# Shaping a nanobody against ribonuclease VapC

The site on Sphingomonas ribonuclease VapC considered here poses a problem of mixed chemistry. Its helices and loops present aliphatic and aromatic side chains close to arginines and glutamates. A binder has to cover the nonpolar surface while leaving the charged groups with either water or a polar partner.

The target sequence is: MILLDTHVVIWAVIADPHLGEQARAAIRQDRDRRISAMVAWEVAMLARKRRLAFSIPVETWLDRAMIALEARDVPVSREIAQEAGGLPDDVHGDPGDRIMVATARQTGAMLITADRKILAYAAAGHLNAIDARA

The starting nanobody is: QVQLQESGGGLVQPGGSLRLSCTASESILRLAFMGWYRQISGKERELVARIYIILGSTDYSDSVKGRFTITRDNTKNTVYLQMNSLKRGDTAVYYCNAKRVLAPDDDEIWGQGTQVTVSS

Co-folded model of the target and the binder:
């Protein structure tokens, strides 16, 4: 089971070279691909703030990304939200980062991310993660 | 294996127009991008235009901006290159190009090429 963070989804669907070859290989090899519902919120926010230019509706983009990556949604459950609020050690993440970490912990998924704080938290043994840029 | 079929090349006078088509053998919704490169005789292959299939944005080389337009028809799995105000310097073999989502770095898909000749 592999969990894709927001930038990984964006980089994958445009073939952005920031998504490294080793990360792409890891995603190709794991057919159980998951995307948190939090990614939908972050993409919608980026589109609203004009930080991501869409020529199609955000919902259509998200649907196509899910199909292209052969991925499934992971909802933000009460259990995930509660764990995100109470993560061990102070991870100093925004709510989105904390929800992503809690989702990976609850599901046992390997998180693909370029976030250095999350990668450091994983190196400390709090979740499994792969550097998206590797 | 996705295959690409180009059409629409030919001979045209300077200032004329041509429309290239490229059809994919399967749904383009699994592609990160489709686009066009050209090879001018004696030169390296260069990007002309690209459309990012899922995002919907486009890129153009500086030499064709304002003259060429890339569009798509998802229902026909086809992209088009409308080439207006053609110049002799646009004479080249035009190649359709695509890349699948998550493909390895050197695993791009190429068509056979179509000749465009701008001559009086």
């Amino acid at each position: 089971m592999i969990l894709l963070d927001t930038h990984v989804v964006i980089w994958a669907v445009i073939a952005d070279p920031h998504l490294g070859e080793q990360a792409r290989a890891a995603i190709r090899q794991d057919r159980d691909r998951r995307i948190s519902a939090m990614v939908a919120w972050e993409v919608a926010m980026l589109a609203r703030k004009r930080r991501l230019a869409f020529s199609i509706p955000v919902e259509t983009w998200l649907d196509r990304a899910m199909i292209a990556l052969e991925a499934r949604d992971v909802p933000v459950s009460r259990e995930i939200a509660q764990e995100a609020g109470g993560l061990p050690d102070d991870v100093h993440g925004d709510p989105g980062d904390r929800i992503m970490v809690a989702t990976a912990r609850q599901t046992g998924a390997m998180l693909i991310t370029a976030d250095r704080k999350i990668l450091a938290y994983a190196a400390a043994g709090h979740l499994n993660a792969i550097d998206a840029r590797a | 294996q996705v295959q690409l079929q180009e059409s629409g090349g030919g001979l045209v006078q300077p200032g004329g127009s041509l429309r290239l088509s490229c059809t994919a053998s399967e749904s383009i919704l699994r592609l990160a991008f489709m686009g066009w490169y050209r090879q001018i005789s004696g030169k390296e292959r260069e990007l002309v235009a690209r459309i990012y299939i899922i995002l919907g944005s486009t890129d153009y080389s500086d030499s064709v901006k304002g003259r060429f337009t890339i569009t798509r028809d998802n229902t026909k799995n086809t992209v088009y290159l409308q080439m207006n105000s053609l110049k002799r310097g646009d004479t080249a073999v035009y190649y359709c190009n695509a890349k699948r989502v998550l493909a390895p770095d050197d695993d791009e898909i190429w068509g056979q090429g179509t000749q465009v000749t701008v001559s009086s």

Residues are numbered sequentially along each chain, not by an antibody scheme. All the structures and binding outcomes below come from computation, and none has been measured. Each candidate carries one edit, chosen by a script, and is compared with the current lead, the best design up to that point.

## CDR3 beside the target's Ile27 and Leu69

The first candidate changes Leu102 to Val in the binder's CDR3 loop and is predicted to bind far worse. Leucine lies against the target's Ile27 and Leu69 and makes a backbone hydrogen bond with its Arg28. With valine, the nanobody cannot be placed reliably on the target, so there are no new contacts to inspect. Valine is also hydrophobic, but it is shorter and branches next to the backbone, a shape that may fit poorly here. The starting design remains the current lead.

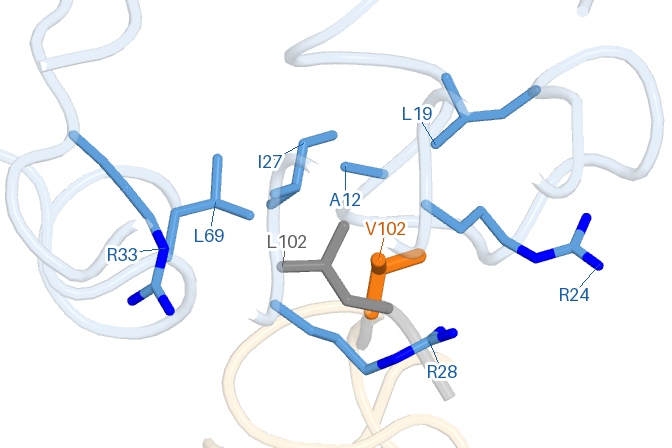
Leu102 to Val is shown with the old side chain in gray, the new one in orange, and target residues including Ile27, Arg28 and Leu69 in blue. Only one of the repeated predictions is pictured each time, with dashes for its possible hydrogen bonds; only those that persist from model to model count as bonds in the text.

## CDR2 and the surface around the target's Trp61

Changing Ile54 to Val in CDR2 is predicted to improve binding. Valine keeps isoleucine's contacts with the target's Val13, Trp61 and Arg64, and adds contact with Ala65 and a backbone hydrogen bond to Arg64. Losing one methyl group may let the loop settle closer to this helix.

The effects spread: binder Leu29 now meets target Ile67, and binder Val101 meets target Ala12. Meanwhile, binder Phe33 eases off target Ala15, and binder Gly56 loses its backbone hydrogen bond to target Ser55. This candidate becomes the current lead, and Val54 is carried forward.

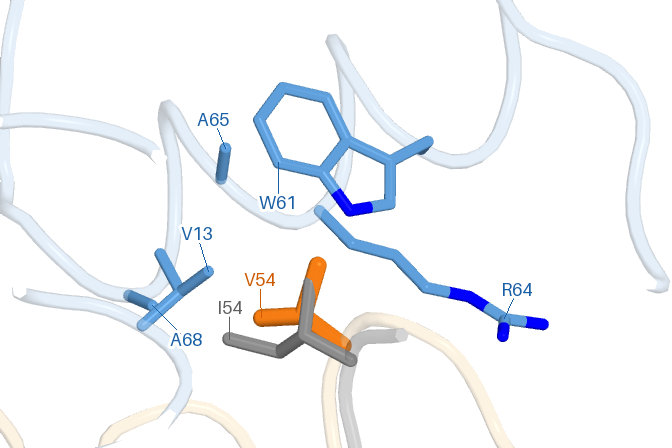
Ile54 to Val is shown with the target's Val13, Trp61, Arg64 and Ala65.

With Val54 to Phe, the modelled interaction gets much weaker. The ring retains all of valine's partners, and the backbone hydrogen bond survives. The losses are elsewhere, as the binder's Tyr52, Leu55 and Val101 part from the target's Ile14, Trp61 and Ala12, respectively. The bulkier residue probably props its neighbours away from the surface, which is why an edit should be judged across the whole interface.

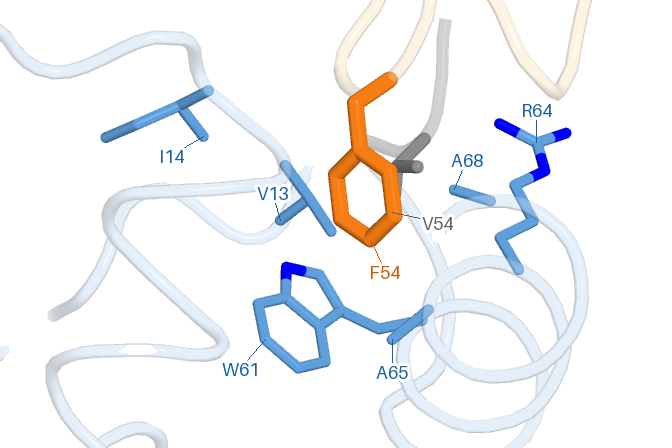
Val54 to Phe is shown among the target's Val13, Ile14, Trp61, Arg64 and Ala65.

Next door, Leu55 to Phe leaves predicted binding about the same. In the current lead, leucine touches the target's Phe54 and Trp61. Phenylalanine keeps both, extends to Ile10, Val13 and Ile14, and adds a backbone hydrogen bond to target Ser55. The contacts do not explain why this broader coverage brings no benefit, and the edit is not kept.

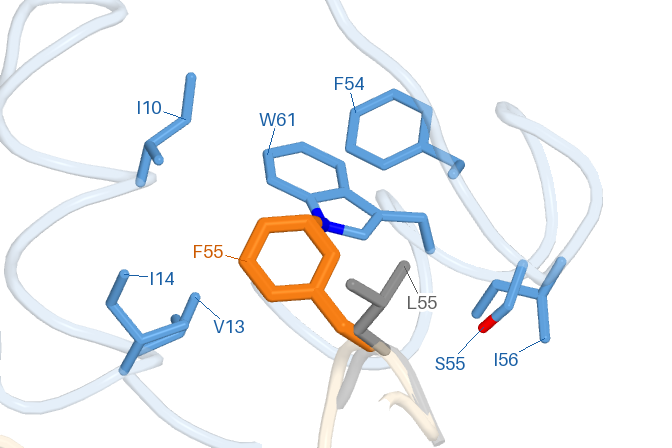
Leu55 to Phe is shown with the target's Ile10, Val13, Ile14, Phe54, Ser55 and Trp61.

## CDR1 and the target's Glu70

Arg30 to Gly, in CDR1, is predicted to weaken binding. Arginine rests against the target's Glu70 and forms a salt bridge with it, whereas glycine only grazes target Ala68. Binder Phe33 regains its contact with target Ala15, but that does not compensate. The lost charge pair is a likely cause, and glycine may also make the loop more flexible. Arg30 stays.

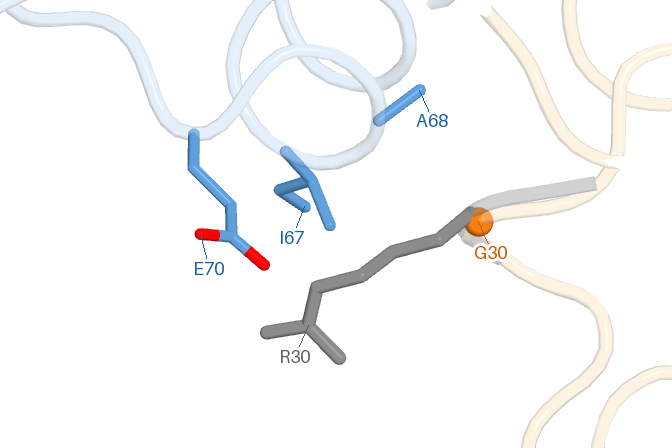
Arg30 to Gly is shown near the target's Ile67, Ala68 and Glu70.

## CDR3 along the helix bearing the target's Ile27

A candidate with Leu102 to Ala is predicted to bind more weakly than the current lead. Alanine keeps the contact with target Ile27 and the backbone hydrogen bond to Arg28, and it touches Arg24, but it no longer reaches Leu69. Binder Asp105 also loses its backbone hydrogen bond to target Glu21, while binder Phe33 gains contact with target Ala15. A methyl group appears able to sit here but too short to span Ile27 and Leu69.

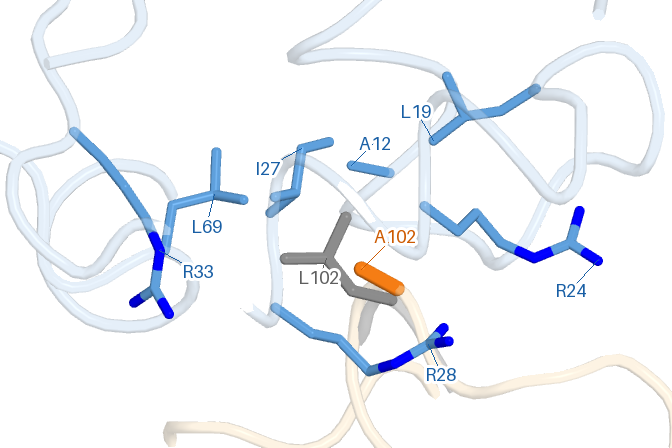
Leu102 to Ala is shown with the target's Arg24, Ile27, Arg28 and Leu69.

Leu102 to Asn is predicted to impair binding severely. Leucine's contacts with target Ile27, Leu69 and Arg28 give way to a complex with no dependable arrangement. Asparagine resembles leucine in outline, but its amide needs hydrogen-bond partners that aliphatic neighbours cannot supply. Since alanine costs less than either valine or asparagine, unsuitable shape or polarity seems more harmful here than missing bulk. The current lead keeps Leu102.

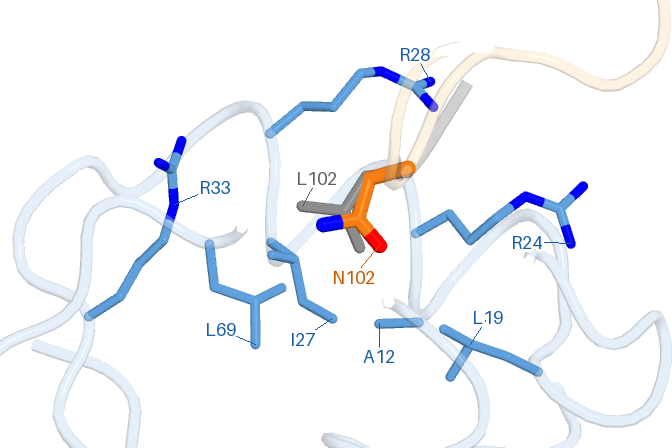
Leu102 to Asn is shown with target residues including Ile27, Arg28 and Leu69.

## CDR2 over the target's Ile14

The modelled interaction gets weaker with Tyr52 to Arg. Tyrosine lies against the target's Ile14, and arginine trades that packing for a hydrogen bond to the same residue's backbone. Binder Ala32 also loses Ile14, and binder Val54 loses target Ala65. The new polar bond apparently does not repay the lost nonpolar contact.

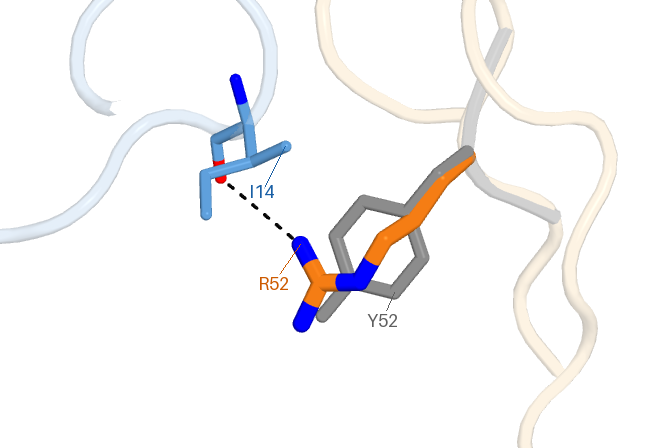
Tyr52 to Arg is shown beside the target's Ile14.

Tyr52 to Asp gives a candidate that is predicted to bind far more weakly. Where tyrosine covers target Ile14, aspartate finds no consistent partner, and the binder's Ala32 and Val54 suffer the same losses as with arginine. A short, charged side chain probably gives up some water near this nonpolar patch and gets nothing back. Neither charged replacement is carried forward.

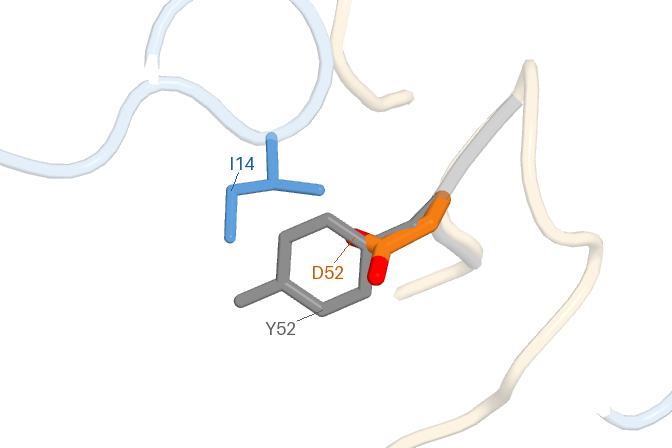
Tyr52 to Asp is shown with the target's Ile14.

## CDR3 on either side of Leu102

Val101 to Tyr is predicted to weaken binding greatly. Valine nestles among the target's Ala12, Val13 and Leu69. Tyrosine keeps only Val13 of these and meets Ala68 instead. The binder's Leu29, Arg30 and Val54 lose their packing against the target's Ile67, Glu70 and Ala65, respectively, although binder Phe33 picks up target Ala15. Much as at position 54, a large ring in place of a compact side chain seems to disturb the surrounding fit. Val101 is retained.

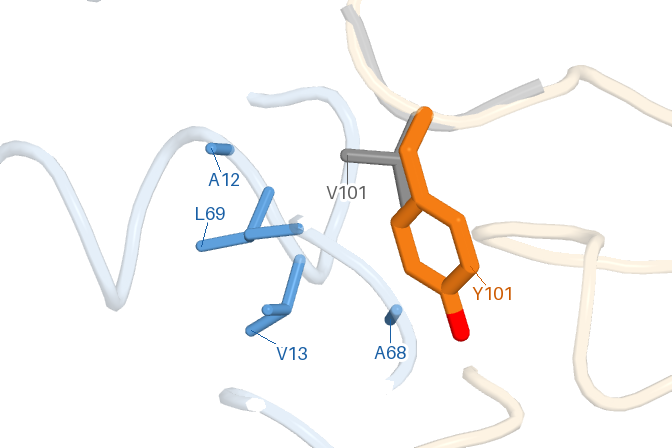
Val101 to Tyr is shown among the target's Ala12, Val13, Ala68 and Leu69.

With Ala103 to Glu, the nanobody is predicted to bind much worse. Alanine makes a backbone hydrogen bond to the target's Arg24. Glutamate loses it and only brushes Arg24 and Arg28, forming no salt bridge with either. Elsewhere, binder Gly56 recovers its backbone hydrogen bond to target Ser55. Nearby opposite charges do not guarantee a pairing, and the longer side chain may spoil the loop's close approach. The edit is dropped.

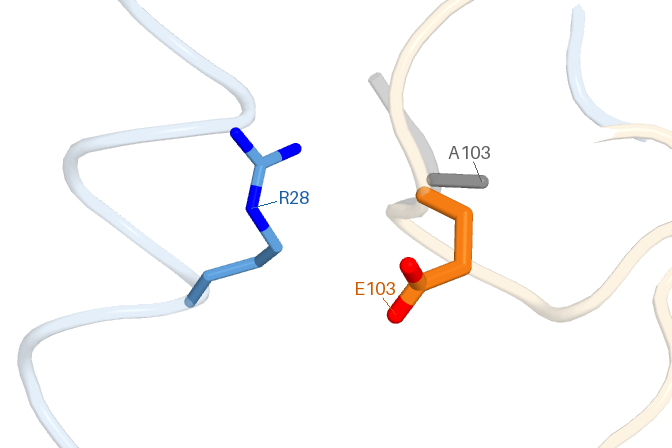
Ala103 to Glu is shown next to the target's Arg28.

## CDR1 and CDR2 around the target's Val13, Ile14 and Ala15

Phe33 to Tyr, in CDR1, makes no clear difference to predicted binding. Either ring has only glancing contact with the target's Ile14 and Ala15, so the added hydroxyl presumably has little to gain or disrupt. The current lead keeps phenylalanine.

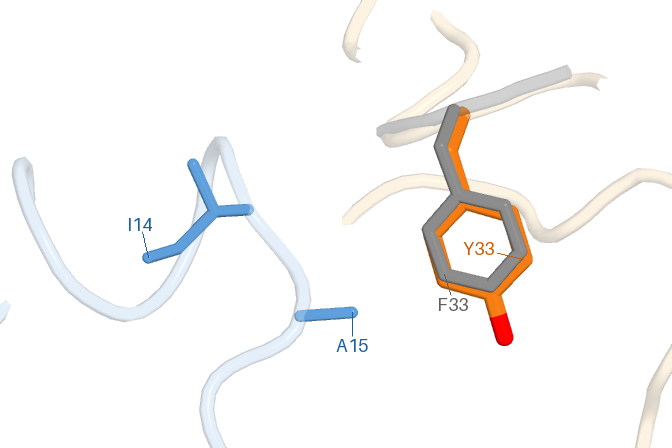
Phe33 to Tyr is shown near the target's Ile14 and Ala15.

Leu55 to Tyr, in CDR2, is predicted to strengthen binding. Tyrosine preserves leucine's contacts with the target's Phe54 and Trp61 and adds Val13 and Ile14, linking the aromatic and aliphatic parts of the site. Coverage alone cannot be the reason, because phenylalanine also reaches these residues without a predicted gain. The hydroxyl may alter how the ring sits or suit a partly exposed edge, but no hydrogen bond from it to the target appears. This candidate becomes the current lead, carrying both Val54 and Tyr55.

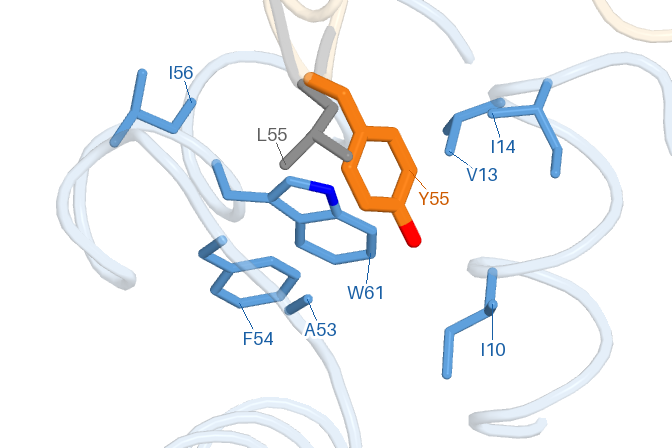
Leu55 to Tyr is shown with the target's Val13, Ile14, Phe54 and Trp61.

On this background, Tyr52 to Ile leaves the modelled interaction about as strong as before. Isoleucine only skims target Ile14, where tyrosine makes fuller contact, and binder Tyr55 loses target Val13. Set beside the arginine and aspartate candidates, which come from an earlier lead, this suggests that uncharged, largely nonpolar character matters more here than the ring itself. Tyr52 stays.

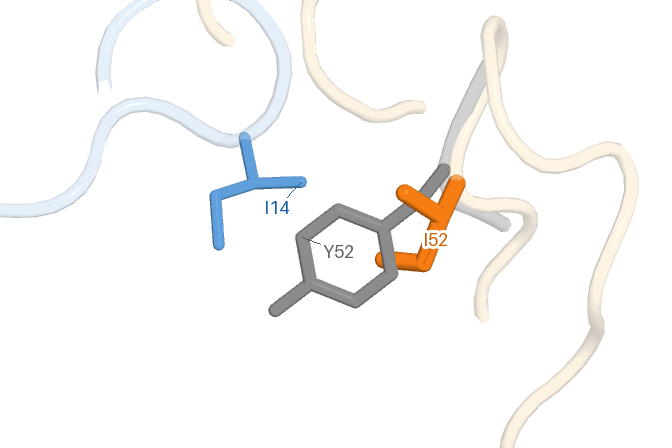
Tyr52 to Ile is shown alongside the target's Ile14.

Phe33 to Tyr, now in the presence of Tyr55, is again predicted to bind about as well as the current lead. Both rings still sit at the fringe of the target's Ile14 and Ala15, so the change in CDR2 seems to give this position no larger role. The edit is not adopted.

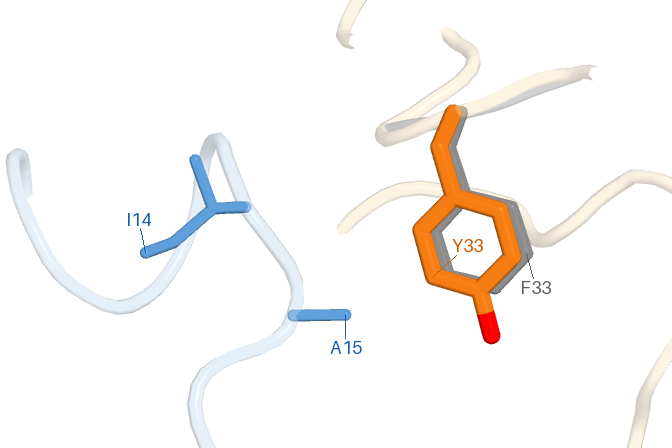
Phe33 to Tyr is shown with the target's Ile14 and Ala15.

## The interface as a whole

The best design combines Ile54 to Val with Leu55 to Tyr and is predicted to bind far more tightly than the starting nanobody. Its interface is modelled with confidence.

Its sequence is: QVQLQESGGGLVQPGGSLRLSCTASESILRLAFMGWYRQISGKERELVARIYIVYGSTDYSDSVKGRFTITRDNTKNTVYLQMNSLKRGDTAVYYCNAKRVLAPDDDEIWGQGTQVTVSS

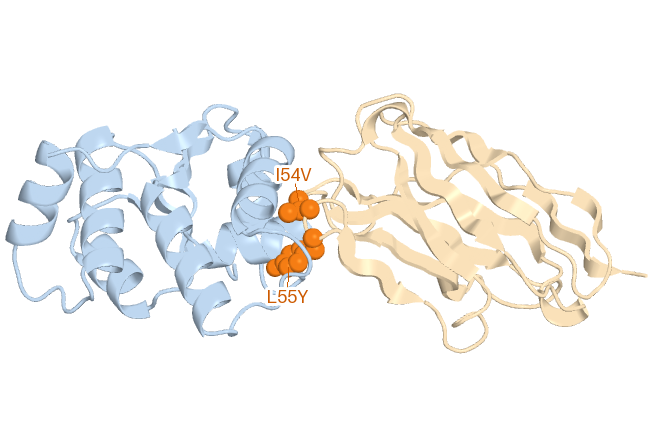
The whole final complex is shown with the target in pale blue, the binder in pale orange, and the binder's changed side chains, Val54 and Tyr55, as orange spheres.

The predictions favor a binder that covers this target's nonpolar surface with closely fitted side chains. In CDR2, that means a compact valine at 54 against the target's Val13, Trp61, Arg64 and Ala65, and a tyrosine at 55 reaching from the target's Val13 and Ile14 to its Phe54 and Trp61. Binder position 52 does best with an uncharged residue such as tyrosine or isoleucine. In CDR3, the predictions favor a small valine at 101 and a leucine at 102 long enough to bridge the target's Ile27 and Leu69.

Around that core, they favor keeping binder Arg30 beside target Glu70, although the final model shows packing there without the earlier salt bridge, and binder Ala103 with its backbone hydrogen bond to target Arg24. Binder Asp105 also forms a salt bridge with Arg24, but no edit tests its contribution. Position 33 accepts phenylalanine or tyrosine equally. The changes the predictions warn against are large rings at 54 or 101, charge at 52, shorter or polar replacements at 102, glycine at 30 and glutamate at 103.